The target is the UPF0201 protein HXX80_00190, from a Nitrososphaerales archaeon: MKVKPLNLPLTILIEAVVNPSEDSDKVKIAIQNLVEPVKPDFSQEDRMLKASTKEEKSLYHIYEQLRAKQTLAVARRILLEHTTGDGTWLIFNKQAAFVGVVNICEDERESPLGPIMLTIKSPYIGKFIDWLAPS

The starting design is a 75-residue minibinder: MIYKNEFYILKVEYDEKEKFSKPKKLTIYVKDKETGEESTWPIEVKVKDEEELKKKIKDLASGFGEYLEEIEENQ

Co-folded model of the target and the binder:
């Protein structure tokens, strides 16, 4: 499967809550499954697991899954709705991500132990949205 | 299939008649035992047979917490 390179400056921030019942290593796996093969920089503050990367390849799996599942129109609407300044964001079902499935959420309640939040920042955010979720 | 632990009850349903040639659709029901809060959400998994499907469901359940026990549901 082939991804057309974007070649734009990006900052990608990923966050997920680690609930008391959850294993933080499994929440890390959920995040890693979304951004594979990139190994992001992990840190944890209280119950919030955070990860970051500037590598566009961290988005290639999501790019492919949006096309395979034919969810581009939904993703584009969400990305546009969430655009503020140079940034936008998506949320994903955390439990689905743990088993390798990309399930985009419109509402945090669609992920029963909280979602994975992925924030994208770029001076060219409009071009990013056109690249990830074209009309 | 039903799984539960101290915190959650998880129920997984799927059409057993559907073949594995296309992604298998599962319906996941979750109940928080402390708050009573319930949620339902779909997931599609690509698996080659029943054995792989059951392993995937077990993996999914383990993401909600350790020591989830599988309980057989009565008809």

The site on the target combines helical residues, including Lys26, Gln95, Ala96 and Val99, with loop residues such as Ser21, Asp23, Asn93, Val101, Asn103, Pro112 and Leu113. The binder meets it with its strands, its helix and nearby loops. All structures and binding outcomes here come from a structure prediction model, not from measurement. Each round makes substitutions in the binder, starting from the best design so far and comparing the result with it.

## Round 1: Y8K and I43N

With Y8K and I43N together, computed binding goes down sharply. In the starting design, Tyr8 on the second strand rests against the target's Leu113, and Ile43 on the fourth against its Ala96 and Val101. The variant cannot be placed reliably. Charged or polar groups probably suit these nonpolar partners badly, though either substitution could be responsible.

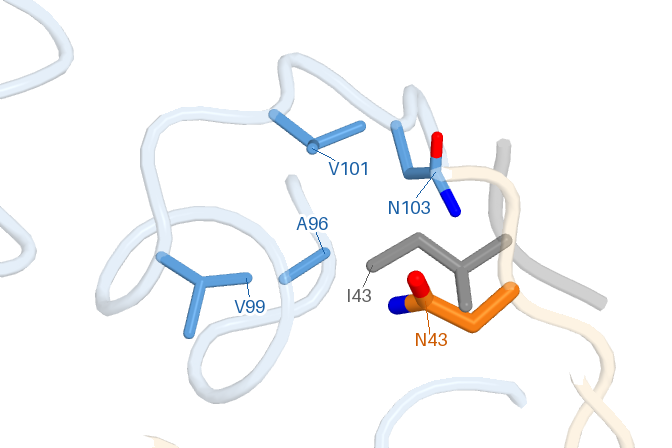
I43N near target Ala96, Val99, Val101 and Asn103, with the variant laid onto the earlier pose, the old side chain gray, the new one orange and target residues blue. Each close-up shows one of several predicted models, with close polar atoms joined by dashes; the description keeps to bonds found in a majority of the models.

## Round 2: Y8L and S62F

Pairing Y8L with S62F gives a much poorer predicted binder, whose position on the target is uncertain. Leucine keeps position 8 nonpolar but has no ring to offer the target's Leu113. Ser62, in the binder's helix, hydrogen-bonds to target Lys26 through both backbone and side chain, and phenylalanine replaces its hydroxyl with a bulky ring. The two effects cannot be separated.

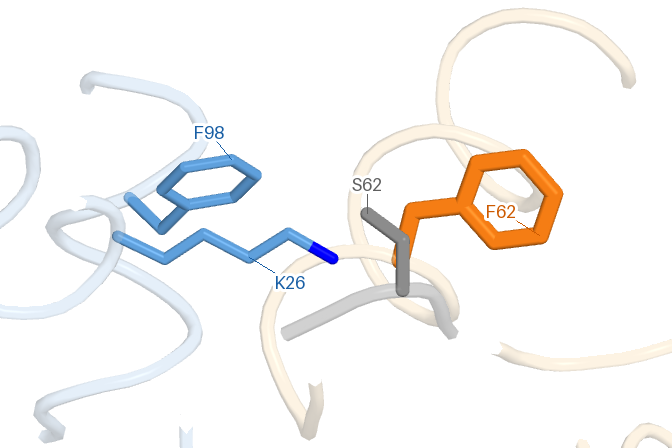
S62F beside target Lys26 and Phe98.

## Round 3: K56E and L60Y

The design carrying K56E and L60Y ranks far lower. Both original helix residues lie against the target's Val99, and Leu60 also meets its Gln95. Glutamate has a shorter nonpolar stem than lysine, and tyrosine needs more room than leucine. Either might spoil the fit, but the model offers no dependable arrangement to inspect.

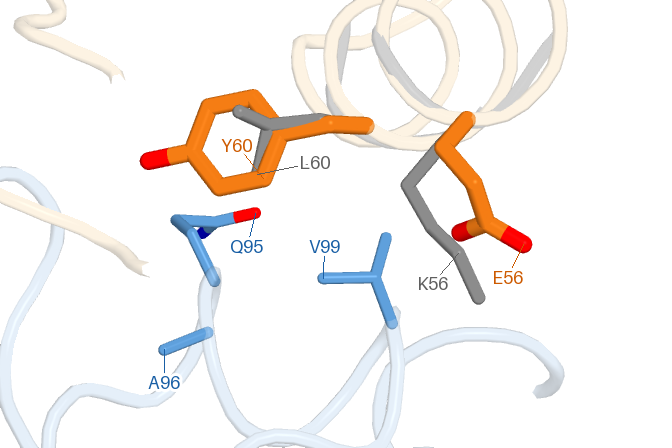
L60Y and K56E, laid onto the earlier pose, near target Gln95, Ala96 and Val99.

## Round 4: Y8E

Y8E alone makes the modelled interaction much weaker, and the binder loses its well-defined placement. This isolates position 8. A carboxylate is costly to remove from water, and it is probably a poor substitute for a ring lying against the target's Leu113.

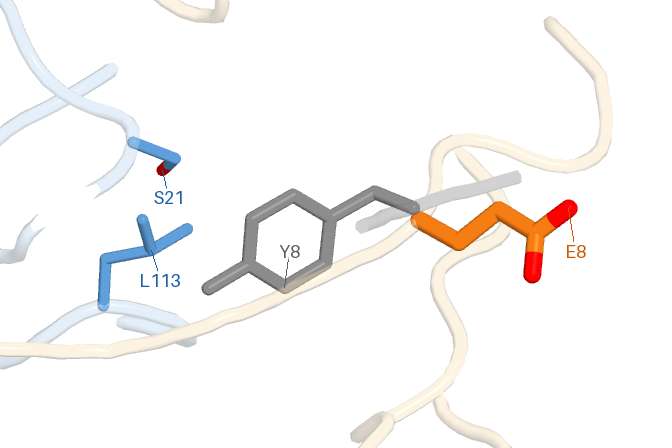
Y8E, laid onto the earlier pose, near target Ser21 and Leu113.

## Round 5: Y3F and F7Y

With Y3F and F7Y, computed binding goes up. Position 3, on the first strand, has no consistent contact with the target in either form. Position 7, in a loop, lies against target Ser21 both before and after. The contacts do not explain the gain, and neither substitution can claim it alone. Both are carried forward in the new best design so far.

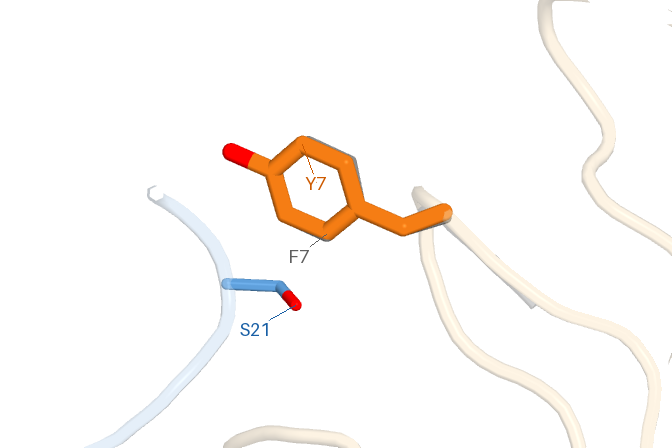
F7Y beside target Ser21.

## Round 6: Y8N and S39M

The variant with Y8N and S39M is expected to be a far weaker binder. Asparagine puts a short polar group where the tyrosine ring meets target Leu113, while methionine enlarges a fourth-strand residue that only grazes target Pro112. No clear binding mode emerges. Given round 4, losing Tyr8 could be enough, so we learn little about Met39.

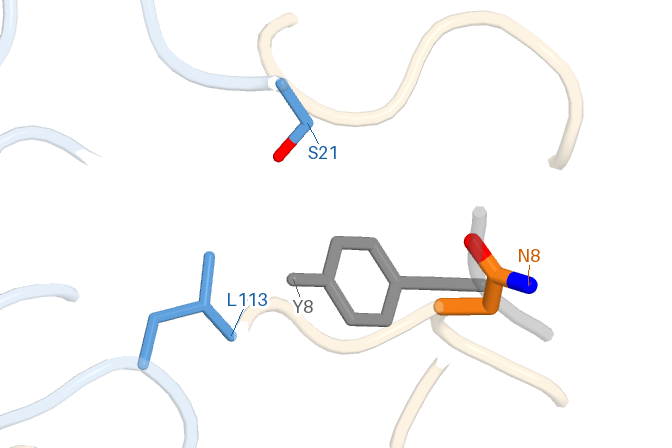
Y8N, laid onto the earlier pose, near target Ser21 and Leu113.

## Round 7: I43V and S62A

I43V combined with S62A ranks much lower, with no trustworthy placement. Each substitution removes very little: valine is one carbon shorter at the contact with target Ala96 and Val101, and alanine lacks the hydroxyl that bonds to target Lys26. At least one of these positions seems to need a close fit.

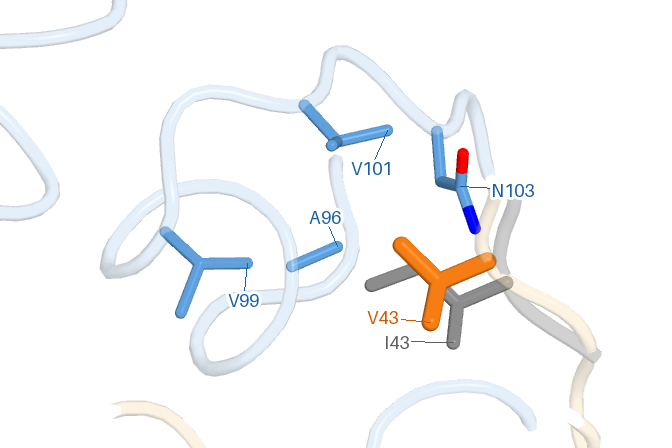
I43V near target Ala96, Val99, Val101 and Asn103.

## Round 8: Y8S

Computed binding falls steeply with Y8S, and the model no longer settles on a complex. Serine is uncharged, so the charge introduced in round 4 is not needed for such a loss. It also keeps a hydroxyl, which suggests that what matters is tyrosine's reach and its broad surface against target Leu113.

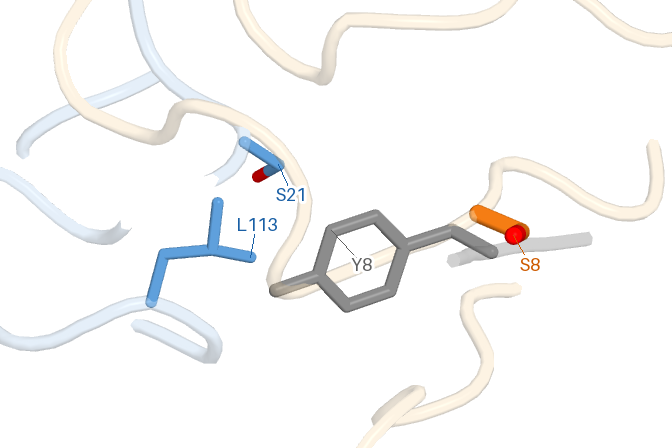
Y8S, laid onto the earlier pose, near target Ser21 and Leu113.

## Round 9: Y8V

Y8V yields a poorer predicted binder, though the drop is smaller than with glutamate or serine. The binder is still placed, but Val8 keeps no regular contact with the target, so the packing on Leu113 is gone. Valine is nonpolar and favors strands, which may soften the loss, yet it appears too short to replace the ring.

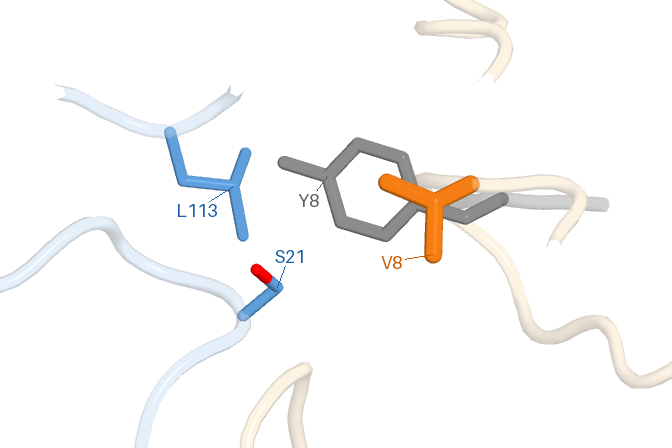
Y8V with target Ser21 and Leu113.

## Round 10: L60Y and F64L

When L60Y is joined by F64L, the modelled interaction gets far weaker. In the binder's helix, Leu60 covers target Gln95 and Val99, while Phe64 lies against target Gln95 and Leu113 and makes a backbone hydrogen bond to its Ser21. The variant has no reliable pose. Crowding at 60 and lost surface at 64 are both plausible; L60Y also features in round 3, but again with a partner.

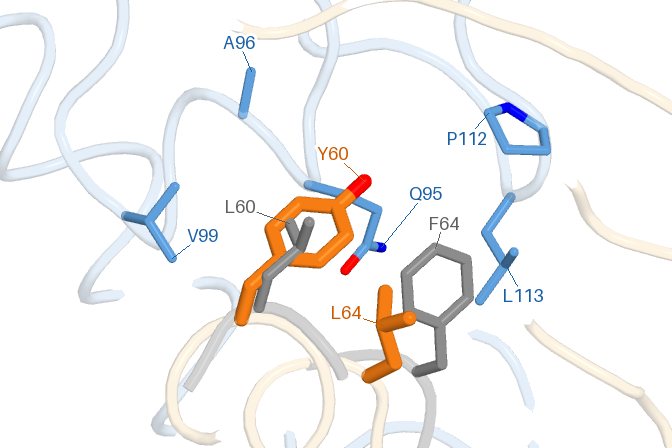
F64L and L60Y, laid onto the earlier pose, near target Gln95, Ala96, Val99, Pro112 and Leu113.

## Round 11: S62R and F64R

The double substitution S62R and F64R ranks far below the best design so far. One arginine brings positive charge toward the target's Lys26, and the other replaces the ring that lies on its Gln95 and Leu113. Repulsion, bulk or lost nonpolar packing could each contribute, but the complex is too uncertain to tell.

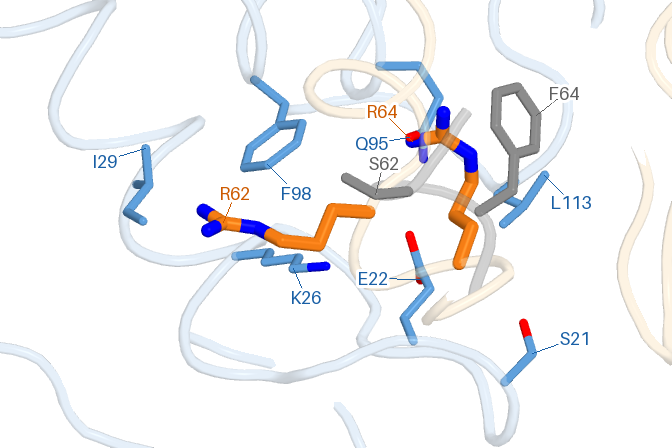
F64R and S62R, laid onto the earlier pose, near target Ser21, Glu22, Lys26, Gln95, Phe98 and Leu113.

## Round 12: S62Y

S62Y on its own sends computed binding down a long way. Tyr62 keeps the backbone hydrogen bond to target Lys26 but loses the side-chain one, and the binder's Phe64 loses its backbone bond to target Ser21. A large ring may displace this end of the helix. That would fit the phenylalanine and arginine variants too, while the alanine variant could reflect the missing hydroxyl or its partner, I43V.

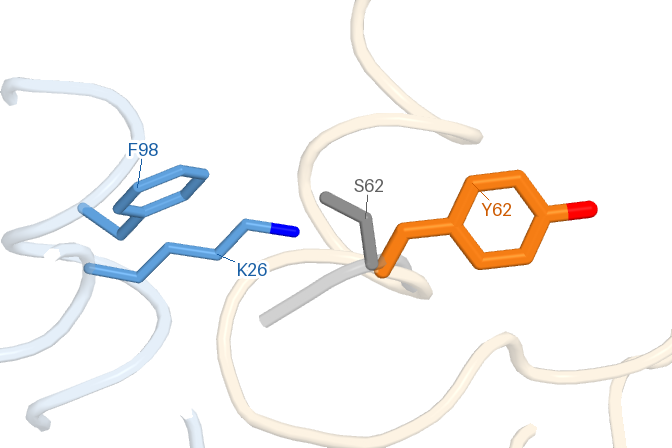
S62Y beside target Lys26 and Phe98.

## Round 13: W41F

W41F makes a better predicted binder. On the fourth strand, Trp41 lies against target Asn93, Gln95 and Pro112; Phe41 keeps Asn93 and Pro112 but gives up Gln95. The smaller ring may sit more comfortably here, and the binder's Leu60 and Phe64 already cover that glutamine. Phe41 joins the best design so far.

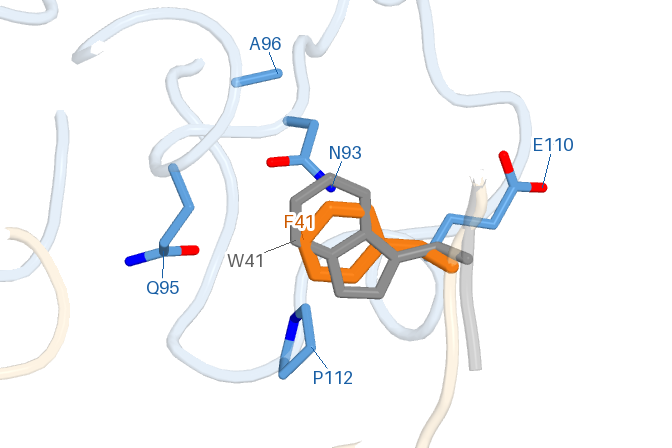
W41F among target Asn93, Gln95, Ala96, Glu110 and Pro112.

## Round 14: E44D and G63R

With E44D and G63R, the design is expected to be a much weaker binder, and its placement becomes unclear. The binder's Glu44 only brushes target Val101. Its Gly63, in the helix, makes glancing contact with target Glu22, Lys26, Gln95 and Phe98. A glycine so closely surrounded may leave no room for arginine, although E44D cannot be ruled out.

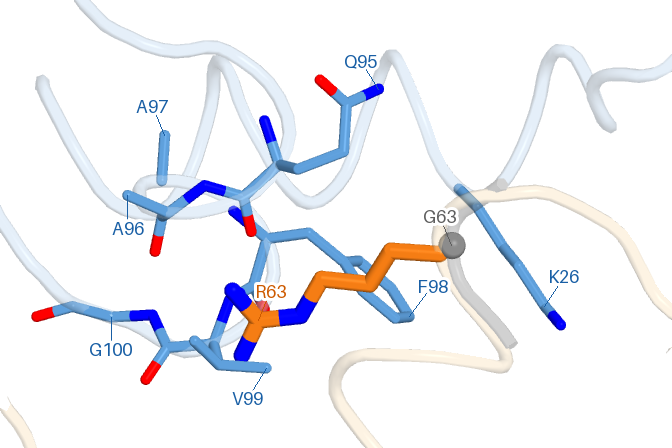
G63R, laid onto the earlier pose, near target Lys26, Gln95, Ala96, Phe98 and Val99.

## Round 15: Y7L and F41W

Y7L together with F41W ranks lower. Leu7 only skims target Ser21, where tyrosine lies against it. Trp41 regains target Gln95, the binder's Phe64 picks up target Pro112, and its Glu66 is no longer close to the like-charged target Asp23. These apparent advantages do not bring a gain. Round 13 points to the tryptophan as a likely cost, leaving the effect of Leu7 uncertain.

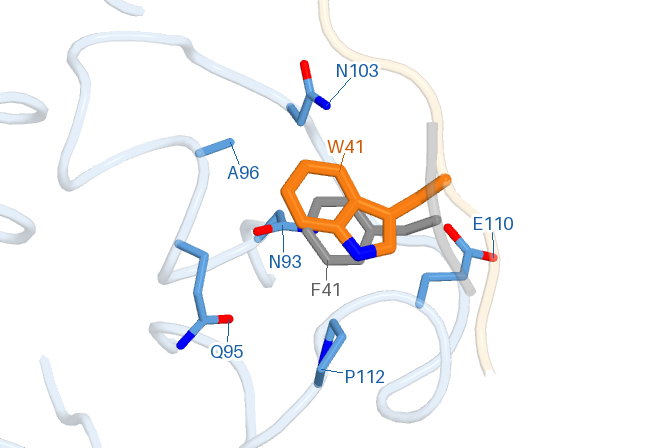
F41W among target Asn93, Gln95, Ala96, Asn103, Glu110 and Pro112.

## Round 16: G65F

The modelled interaction weakens greatly with G65F. Gly65 sits in the loop after the binder's helix and lightly touches target Ser21 and Glu22; the variant finds no convincing position. The ring may collide with the target's loop, or the binder may need a backbone shape that glycine adopts most easily.

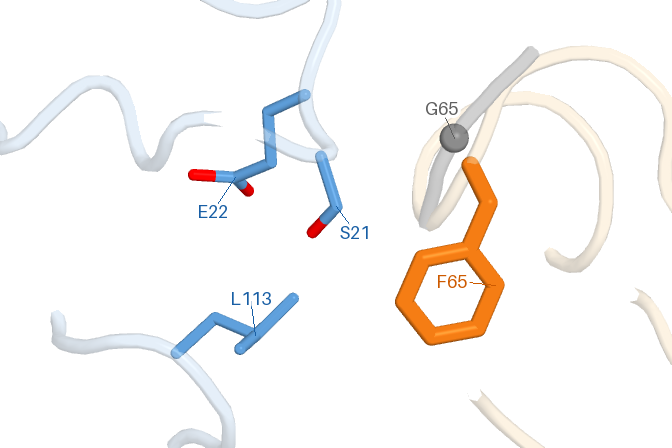
G65F, laid onto the earlier pose, near target Ser21, Glu22 and Leu113.

## Round 17: Y7F and E66I

Computed binding goes down with Y7F and E66I. Phe7 still rests on target Ser21. The binder's Glu66 lies near target Asp23 and, in this comparison, shares a backbone-to-backbone hydrogen bond with Ser21, whereas Ile66 makes no lasting contact. Any relief of charge repulsion seems outweighed, perhaps by the lost bond or by removing the hydroxyl at position 7.

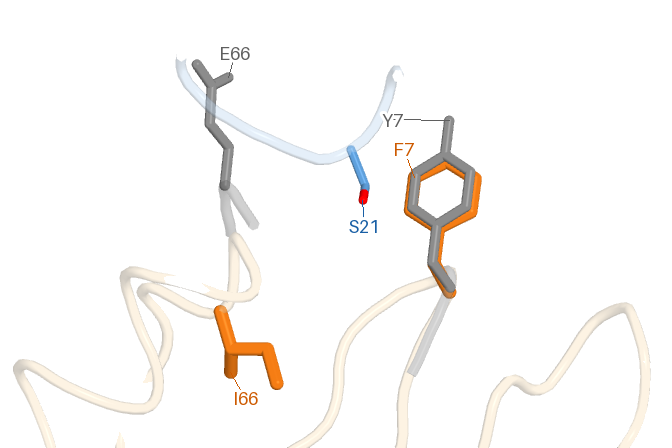
E66I and Y7F near target Ser21, with the old binder laid onto the new pose.

## Round 18: L68F

L68F ranks higher and becomes the best design so far. This loop position has no consistent target contact as either leucine or phenylalanine, so direct contacts do not account for the gain. The ring might help organize the binder itself, but that is conjecture.

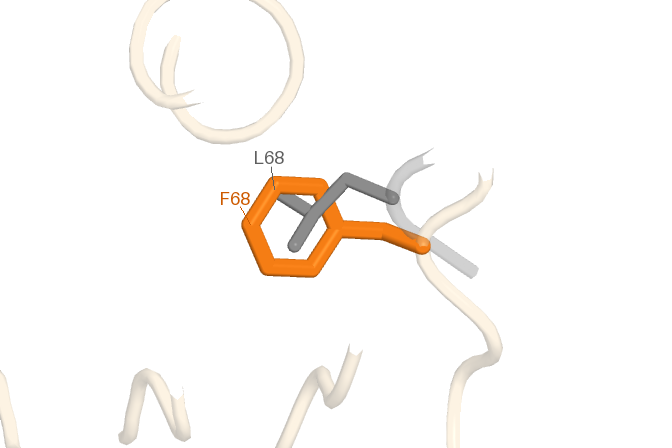
L68F, with no target residue close enough to be drawn.

## Round 19: F41W

F41W, now tested alone, gives a poorer predicted binder, so Phe41 stays. Tryptophan again adds target Gln95 to its contacts with Asn93 and Pro112, and the binder's Phe64 again gains Pro112. However, the binder's Tyr8 loses both a hydrogen bond and packing with target Ser21, and its Ser39 no longer lies against Pro112. The larger ring seems to gain local contact at the expense of the fit elsewhere.

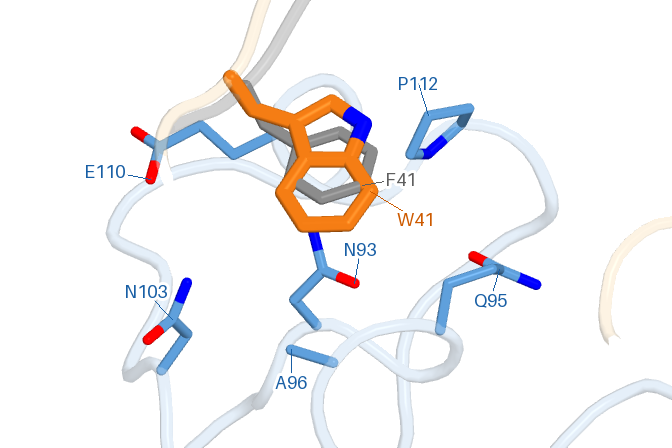
F41W with target Asn93, Gln95, Ala96, Asn103, Glu110 and Pro112.

## What the target wants

The overall best design comes from round 18 and carries Y3F, F7Y, W41F and L68F: MIFKNEYYILKVEYDEKEKFSKPKKLTIYVKDKETGEESTFPIEVKVKDEEELKKKIKDLASGFGEYFEEIEENQ

It ranks far above the starting design, and the model is confident in its interface.

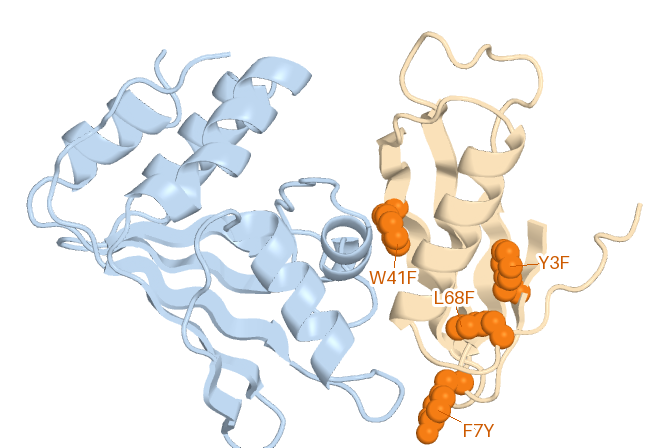
The whole final complex, with the target pale blue, the binder pale orange and the side chains that differ from the start shown as orange spheres.

The predictions favor aromatic residues around the target's loops. The binder's Tyr8 has the strongest support: it lies against target Leu113 and Ser21, hydrogen-bonds to the latter, and outranks every replacement tried. At position 41, phenylalanine is preferred to tryptophan against target Asn93 and Pro112, with the binder's Val30 and Ser39 also meeting that proline. Tyr7 on target Ser21 and Phe64 on target Gln95 and Leu113 are worth keeping, though both are tested only in pairs.

The target's Ala96, Val99 and Val101 are met by nonpolar surface from the binder's Ile43, Leu60 and the stem of Lys56, whose individual importance is unresolved. Backbone hydrogen bonds link binder Pro42 to target Asn103, Ser62 to Lys26 and Phe64 to Ser21. The side-chain bond from Ser62 is absent in the final model, so its small size may matter more than its hydroxyl. Away from the interface, Phe68 is favored for reasons the contacts do not reveal.

The predictions argue against short or charged residues at binder position 8, tryptophan at 41, and bulky side chains at 62, 65 and probably 63. They also favor judging the fit as a whole, since neither adding a contact nor removing the like-charge pairing with target Asp23 ensures better computed binding.